Nanobody variants against a Rhodococcus copper-binding protein

The target was a copper-binding protein of the plastocyanin/azurin family from Rhodococcus.

Target sequence: MRALGATIATGLLVASVLAGTAGPAQARTKVVEINNMAFWPSTARILMGDTVTWEFTDEGVEHNVTATARATSQDNFASETMSEGDFSHTFMRQGTYPYVCTLHPQMGGTVIVR

Starting nanobody, numbered sequentially along the chain: QVQLVESGGGLVQPGGSLRLSCAASGFTFSRNRMNWVRQPPGKGLEWVSAITIRRGTGFYADSVEGRFTIIRDNDKKMVYLQMTSLKTEDTAVYYCARVHEGLSQEDPSEFAPEGQGTQVTVSS

Structure prediction before any mutation:
Amino acid sequence: MRALGATIATGLLVASVLAGTAGPAQARTKVVEINNMAFWPSTARILMGDTVTWEFTDEGVEHNVTATARATSQDNFASETMSEGDFSHTFMRQGTYPYVCTLHPQMGGTVIVR
Amino acid sequence: QVQLVESGGGLVQPGGSLRLSCAASGFTFSRNRMNWVRQPPGKGLEWVSAITIRRGTGFYADSVEGRFTIIRDNDKKMVYLQMTSLKTEDTAVYYCARVHEGLSQEDPSEFAPEGQGTQVTVSS
């Protein structure tokens, strides 16, 4: 029985521990597909501590994920050139992180970390 | 040629459920992100949902999150939209769609319907 086996009048805040059965928020993974010469979604909005996973699904076409503006050194990212598989990066600092495929000048995206 | 055939629409009461189906042919279905878009009466197209290629991850417009579920079956070349807790504002013609090659995936005009759609009417 949780400590909240409290009476009907538990308008009393379980201020420090009333999280019900929900655990603390977990870091999440946001997927970005690389397909059809594009990153989808082109803007990924995540929270600090979340991971973005780029899925290379544009079979037979090589792409990469390369940050274009400098983030802090801890959040700088670049993938190898790939045609399949995944690339992941965990973002630990708030900010806006534009990136491109260096092989295709018109392919770009942005990660926004809040 | 590319064909997308929507079905499963109908008249339902608020709070009801429907399952829409989309049969696809004329392209490599398993290599395409698939979408549902809808056109409410007298309005333009609005995006409803998408399902990713490799892992089948569903994405949803805020207005339908938690009520609609997108599902794909690559073997049957089908995409489905399971709709629950339907509201009158869900009344629309529903289309499945793919993004044409080389176009932006976030512009609604790039989900040009290729089928006739299926009518969903939510009315008491």

All structures and outcomes here were computed, and none was measured in an experiment.

The first step combined T52R, R55Y and Q105I. Binder Thr52 lay against target Glu33, binder Arg55 formed salt bridges with target Glu55 and Asp86, and binder Gln105 rested on target Trp40. Together the edits were expected to weaken binding, so the starting design remained the current lead. No reliable pose emerged, though losing the charge beside two carboxylates was a plausible cost.

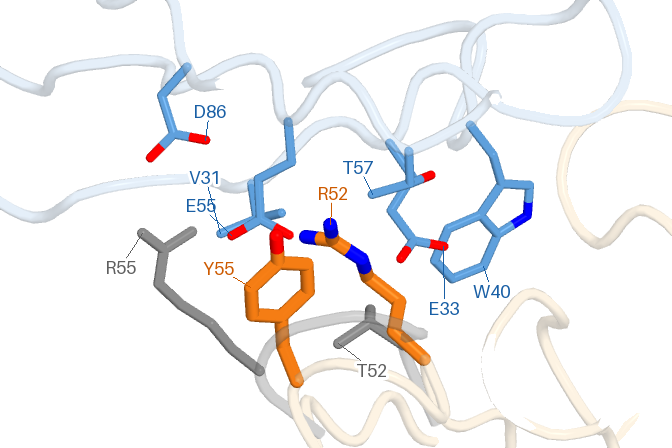
T52R and R55Y laid onto the earlier pose near target Glu33, Glu55 and Asp86, with old side chains gray, new ones orange and target residues blue. Dashes in these pictures mark polar contacts in a single prediction; the text counts only contacts that most of the models share.

E106H changed a binder glutamate that had no consistent contact with the target. This binder was predicted to bind more weakly than the current lead. The histidine could not be placed with confidence, and the starting contacts did not explain the loss.

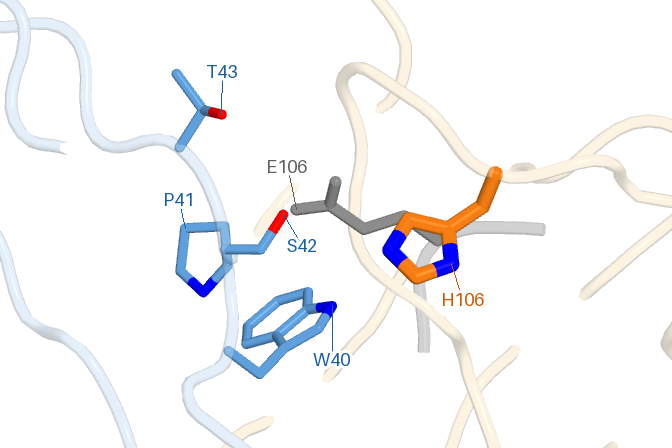
E106H on the earlier pose, near target Trp40, Pro41 and Ser42.

Next came I53A, F59Y and Q105S. Binder Ile53 touched target Glu33 and Asn35 and made a backbone hydrogen bond to the former, while binder Phe59 lay against target Lys30 and Trp40. The variant was modelled as a weaker binder than the current lead. Its pose was uncertain, and no single edit could be blamed.

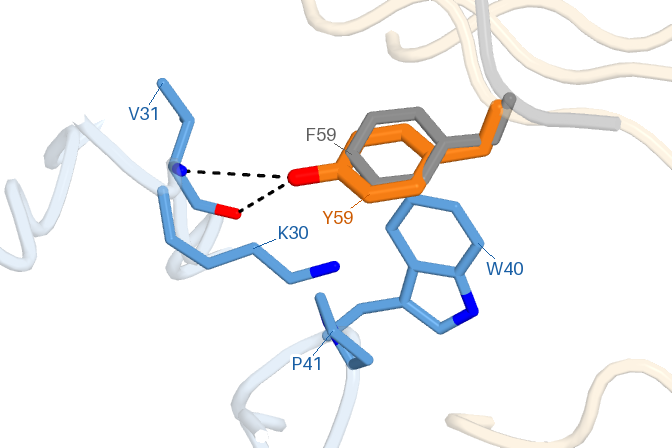
F59Y with target Lys30, Val31, Trp40 and Pro41.

R33L, I53V and L103F were tried together. Binder Arg33 paired with target Glu33 and leaned on target Trp40, binder Ile53 sat against target Glu33 and Asn35, and binder Leu103 had no regular partner. The predicted effect on binding was about neutral, and the edits were not kept.

In a shifted pose, binder Leu33 touched target Glu33, Asn35 and Trp40 and made a backbone hydrogen bond to that asparagine. Binder Val53 kept the backbone bond to target Glu33. Binder Phe103 and Trp47 met target Trp40, and binder Arg31 and Val99 reached target Asn35. These gains may have offset the lost salt bridge.

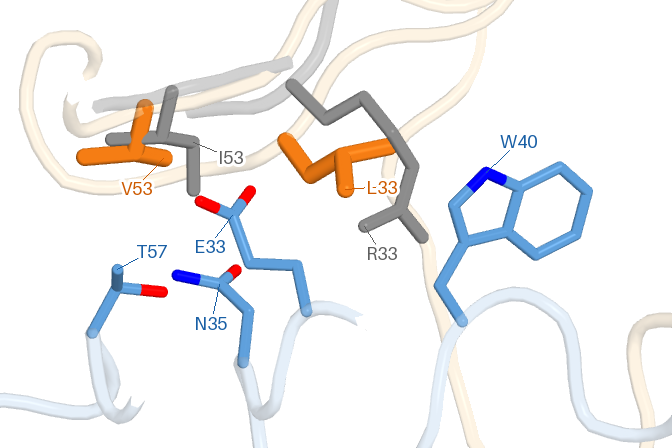
I53V and R33L with target Glu33, Asn35, Trp40 and Thr57.

The following step paired E101L with Q105W. Binder Glu101 had no lasting target contact, whereas binder Gln105 touched target Trp40. In the modelled complex, the variant bound less favorably than the current lead. There was no dependable pose to inspect, but a second indole beside target Trp40 may have been too bulky.

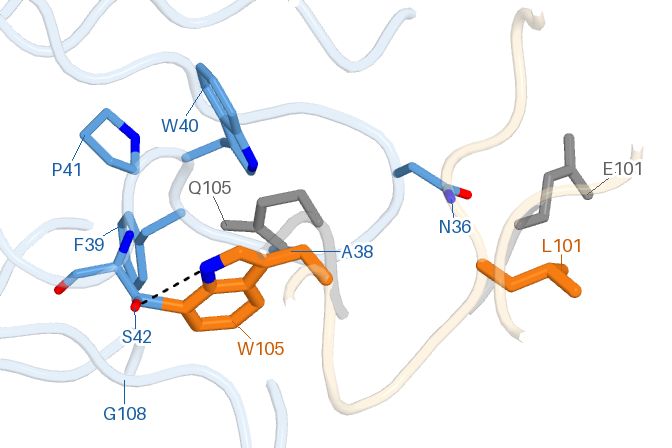
Q105W and E101L with target Asn36, Phe39 and Trp40.

R31Y replaced the binder arginine that formed a salt bridge with target Glu59. Taken alone, this variant was predicted to bind less tightly than the current lead. Its placement was unresolved, but tyrosine carries no positive charge, so the missing ion pair was a likely cause.

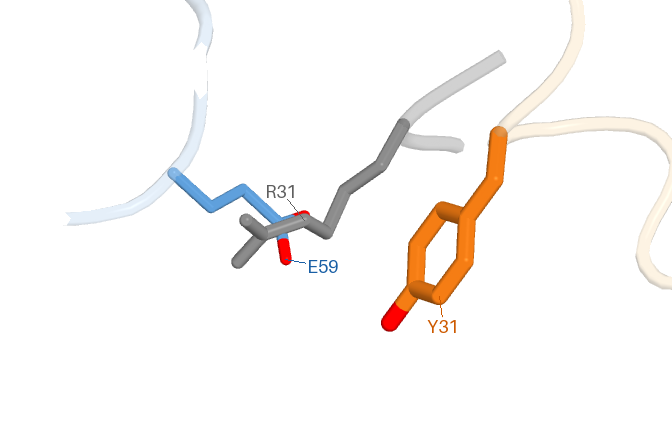
R31Y beside target Glu59.

R54F, R55S and Q105I followed. Binder Arg54 hydrogen-bonded to the target backbone at Phe56 and Gly85, touched target Thr57 and paired with target Asp86. Binder Arg55 bridged target Glu55 and Asp86, and binder Gln105 met target Trp40. The set was expected to weaken binding. No convincing pose was found, and removing both arginines from this acidic patch may have cost too much.

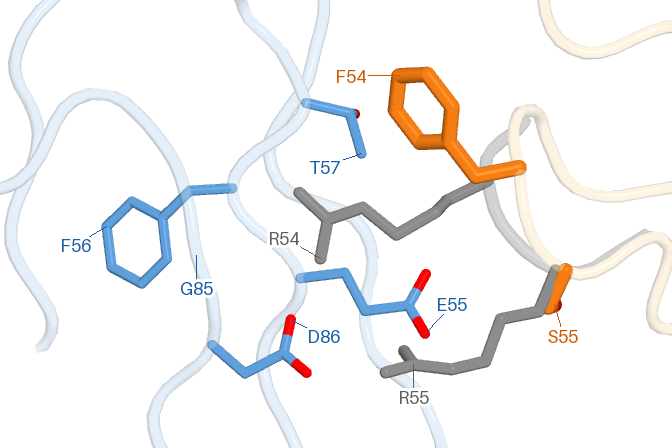
R54F and R55S on the earlier pose, near target Glu55, Thr57 and Asp86.

I53F and F59L altered binder Ile53, which lay against target Glu33 and Asn35, and binder Phe59, which lay against target Lys30 and Trp40. This binder was computed to bind more weakly than the current lead. With no trustworthy pose, crowding at binder position 53 and loss of the ring at 59 both remained possible reasons.

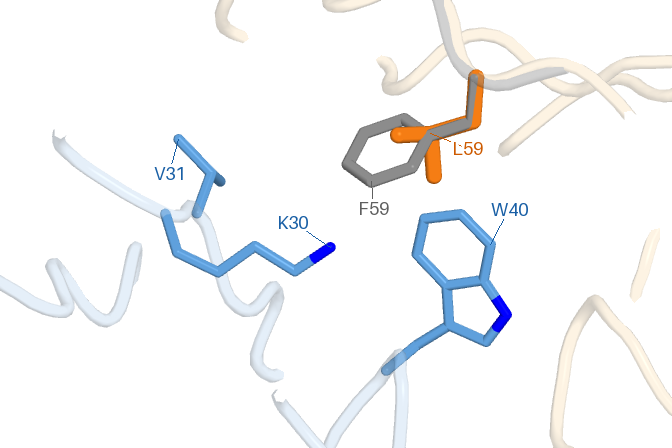
F59L on the earlier pose, near target Lys30, Val31 and Trp40.

R31T put a short polar side chain in place of the binder arginine paired with target Glu59. As a variant of the current lead, it was a weaker binder in the prediction. Its contacts could not be assigned, but threonine presumably lacked both the reach and the charge to engage that carboxylate.

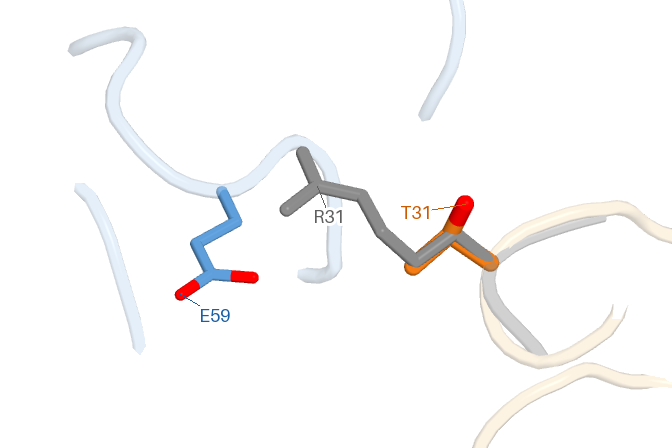
R31T on the earlier pose, beside target Glu59.

R31K came with G102P, changing the binder's partner for target Glu59 along with a loop glycine that made no stable contact. The computed effect on binding was unfavorable, and the pose was ill defined. Lysine kept the charge, so either arginine's forked guanidinium group mattered or proline distorted the loop, possibilities this step could not separate.

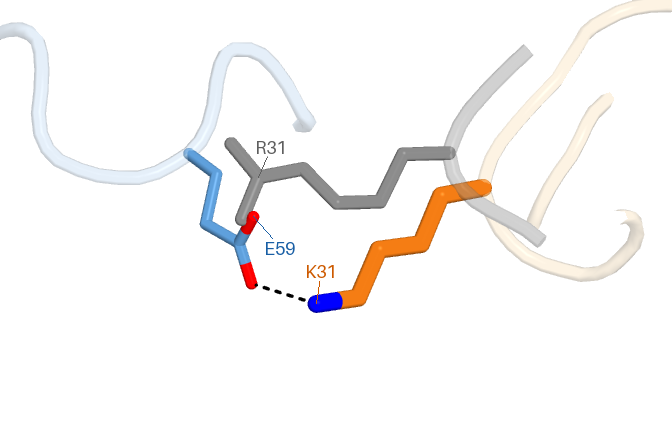
R31K beside target Glu59.

Another step joined R55G, F59I and Q105L. Binder Arg55 paired with target Glu55 and Asp86, while binder Phe59 and Gln105 both touched target Trp40. In the modelled complex, this variant bound less favorably than the current lead. It found no clear orientation, perhaps because its hold on the acidic patch and on the tryptophan was disturbed at once.

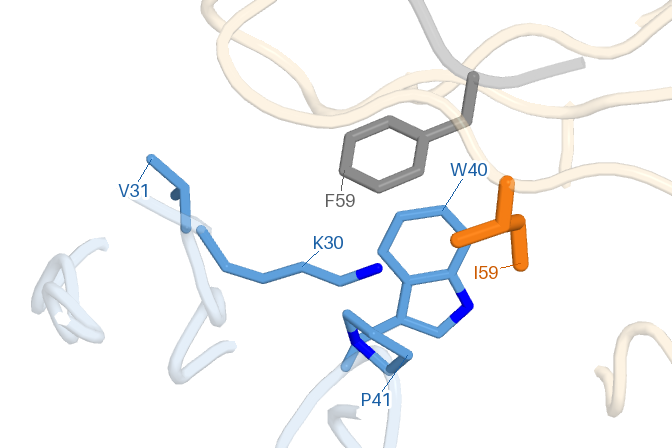
F59I with target Lys30, Val31, Trp40 and Pro41.

F59Y and Q105G then changed two binder residues that lay against target Trp40, the phenylalanine also touching target Lys30. With just these edits, the variant was predicted to bind more tightly, and it became the current lead.

Binder Tyr59 kept the ring's contacts, added target Pro41 and hydrogen-bonded to the backbone of target Val31, while binder Gly105 only grazed target Trp40. As the pose shifted, binder Glu106 gained a hydrogen bond to that tryptophan, binder Leu103 gained a backbone bond to target Asn36, and binder Ile53 traded target Asn35 for Thr57. The hydroxyl plausibly added an anchor while glycine let the loop settle. Neither edit was isolated, however, and F59Y had earlier appeared in a set that fared worse.

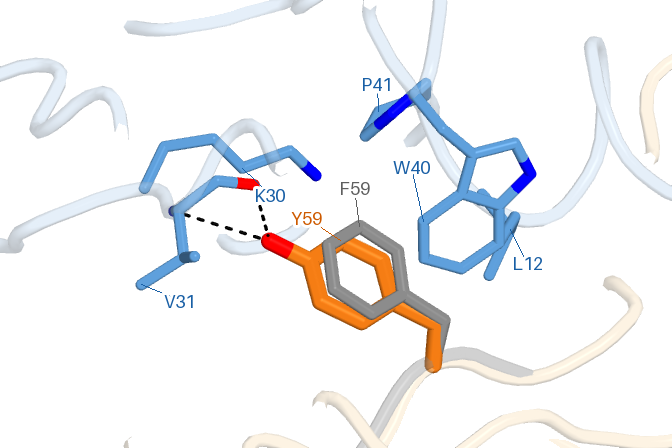
F59Y near target Lys30, Val31, Trp40 and Pro41, with the old binder laid onto the new pose.

On this background came R54L, G105F and E106S. Binder Arg54 engaged target Asp86 and the nearby backbone, binder Gly105 brushed target Trp40, and binder Glu106 hydrogen-bonded to target Trp40 and Ser42. The combination was expected to weaken binding greatly. No pose was credible enough to read, but phenylalanine may have crowded the loop, and serine may have been too short to keep the glutamate's bonds.

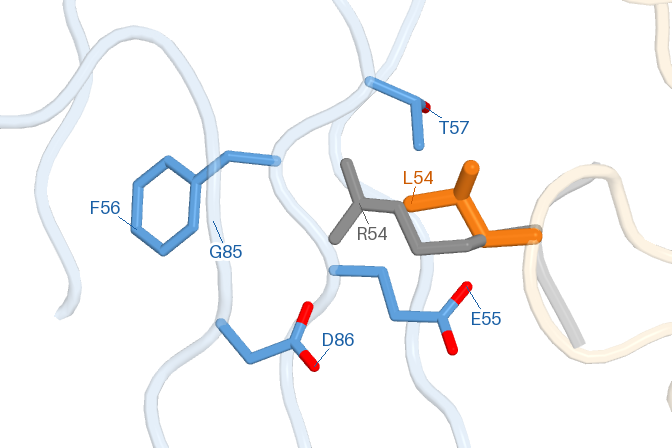
R54L on the earlier pose, near target Glu55, Phe56, Gly85 and Asp86.

R33L by itself replaced the binder arginine that paired with target Glu33 and rested on target Trp40. This binder was predicted to bind far more weakly than the current lead. It could not be placed reliably, and loss of the salt bridge was the likely reason. The earlier neutral result with this edit may have depended on its companions, I53V and L103F, or on the different background.

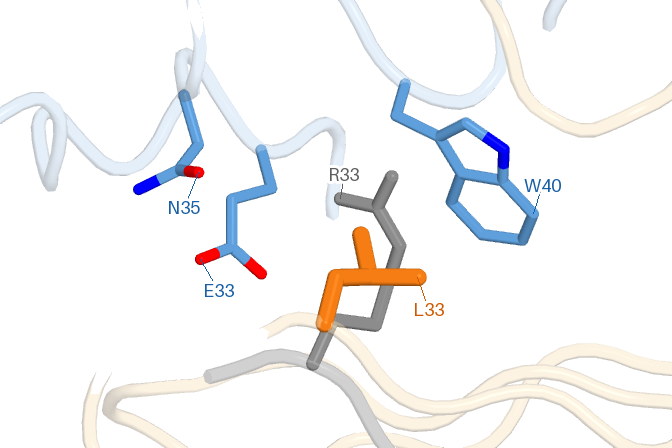
R33L with target Glu33, Asn35 and Trp40.

R54L was also tried singly. Binder Arg54 had a salt bridge to target Asp86, hydrogen bonds to the backbone of target Phe56 and Gly85, and contact with target Thr57. The variant was modelled as a stronger binder and became the current lead.

The pose moved, and binder Leu54 settled against target Glu55, which binder Arg55 no longer packed against. Leucine may have covered the glutamate's aliphatic stem at a lower desolvation cost, with the neighboring arginine supplying enough charge. This pointed to G105F, E106S or both as the source of the large loss when they accompanied R54L.

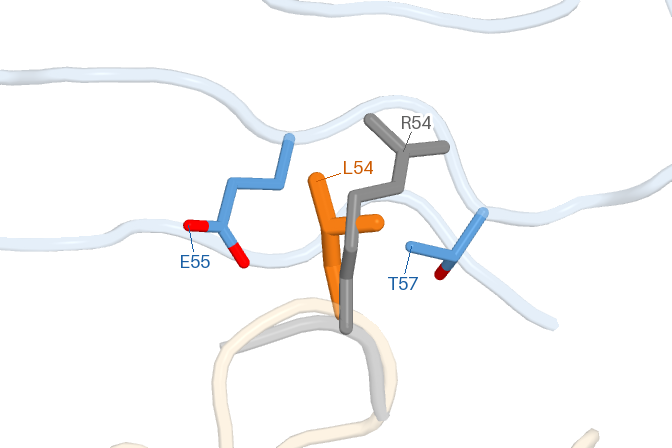
R54L near target Glu55 and Thr57, with the old binder laid onto the new pose.

L54F and V99Q changed that binder leucine on target Glu55 and a binder valine in marginal contact with target Asn36. The predicted effect on binding was strongly unfavorable. The geometry was uncertain, but the ring may have fitted poorly where leucine sat, or glutamine may have unsettled the base of the binder's long loop.

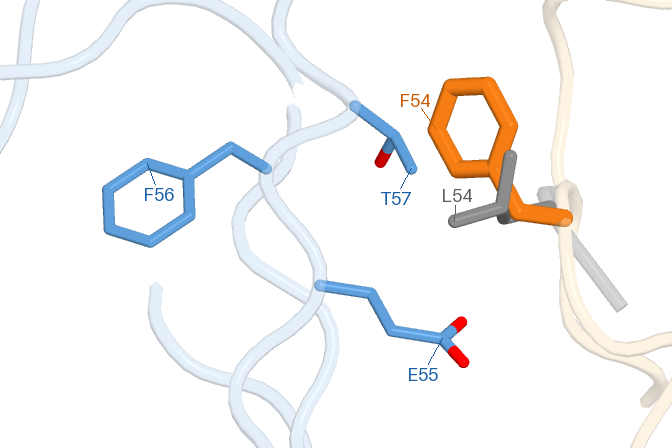
L54F on the earlier pose, near target Glu55, Phe56 and Thr57.

A50S and G102P altered binder Ala50, which sat against target Trp40, and binder Gly102, which skimmed target Asn36. In the modelled complex, the variant bound far less favorably than the current lead.

Neither new residue held a target contact, and the pose shifted. The backbone bond from binder Leu103 moved from target Asn36 to Ser42, and binder Gly105 and Glu106 both lost hydrogen bonds to target Trp40. Proline may have reshaped the loop, or serine's hydroxyl may have suited the indole less well than alanine's methyl.

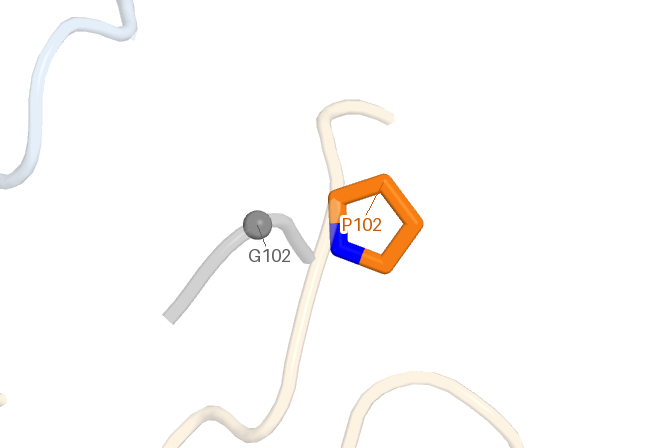
G102P with the old binder laid onto the new pose and no target residue close enough to draw.

G58A, E101R and L103G came together. Binder Gly58 had no persistent contact, binder Glu101 scarcely reached target Asn36, and binder Leu103 made a backbone hydrogen bond to the same asparagine. This variant was predicted to bind more tightly than the current lead and replaced it.

Binder Ala58 still had no partner, Arg101 remained at the margin, and Gly103 kept the backbone bond, so the contacts did not explain the gain. A more positive binder might have suited this acidic site, but no edit could be credited separately.

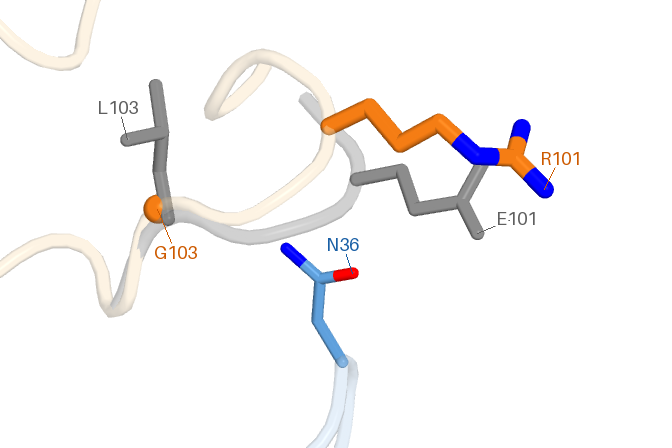
L103G and E101R near target Asn36.

The best design overall carried R54L, G58A, F59Y, E101R, L103G and Q105G. It was predicted to bind far better than the start, with moderate confidence in the modelled interface.

Final sequence: QVQLVESGGGLVQPGGSLRLSCAASGFTFSRNRMNWVRQPPGKGLEWVSAITILRGTAYYADSVEGRFTIIRDNDKKMVYLQMTSLKTEDTAVYYCARVHRGGSGEDPSEFAPEGQGTQVTVSS

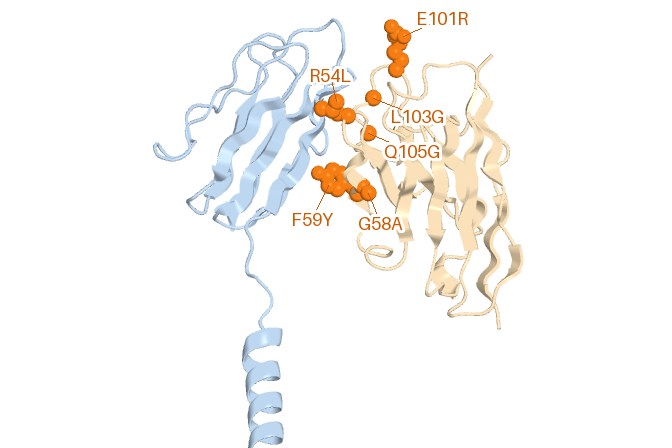
The whole final complex, with the target pale blue, the binder pale orange and side chains that differ from the start as orange spheres.

Taken together, the predictions favored a binder that met the target's acidic residues with well-placed arginines: binder Arg31 for target Glu59, binder Arg33 for target Glu33, and binder Arg55 for target Glu55 and Asp86. Single edits supported the first two, whereas the third was changed only in combinations. At binder position 54, leucine was preferred despite arginine's polar contacts. Binder Thr52 and Ile53 lay along target Glu33, the isoleucine adding a backbone hydrogen bond, and binder Thr57 touched target Val31.

Around target Trp40, the favored arrangement was a close fit of binder Trp47, a small Ala50 and an aromatic Tyr59 that also bonded to the backbone of target Val31. In the binder's long loop, Gly103 and Gly105 made backbone hydrogen bonds to target Asn36 and Trp40 respectively, and binder Glu106 bonded to target Trp40 and Ser42.

The predictions argued most directly against replacing binder Arg31, Arg33 or Glu106. Less certainly, because these edits never came alone, they also disfavored removing binder Arg55 or giving the binder phenylalanine at 53 or 54, an aliphatic residue at 59, proline at 102 or a bulky side chain at 105.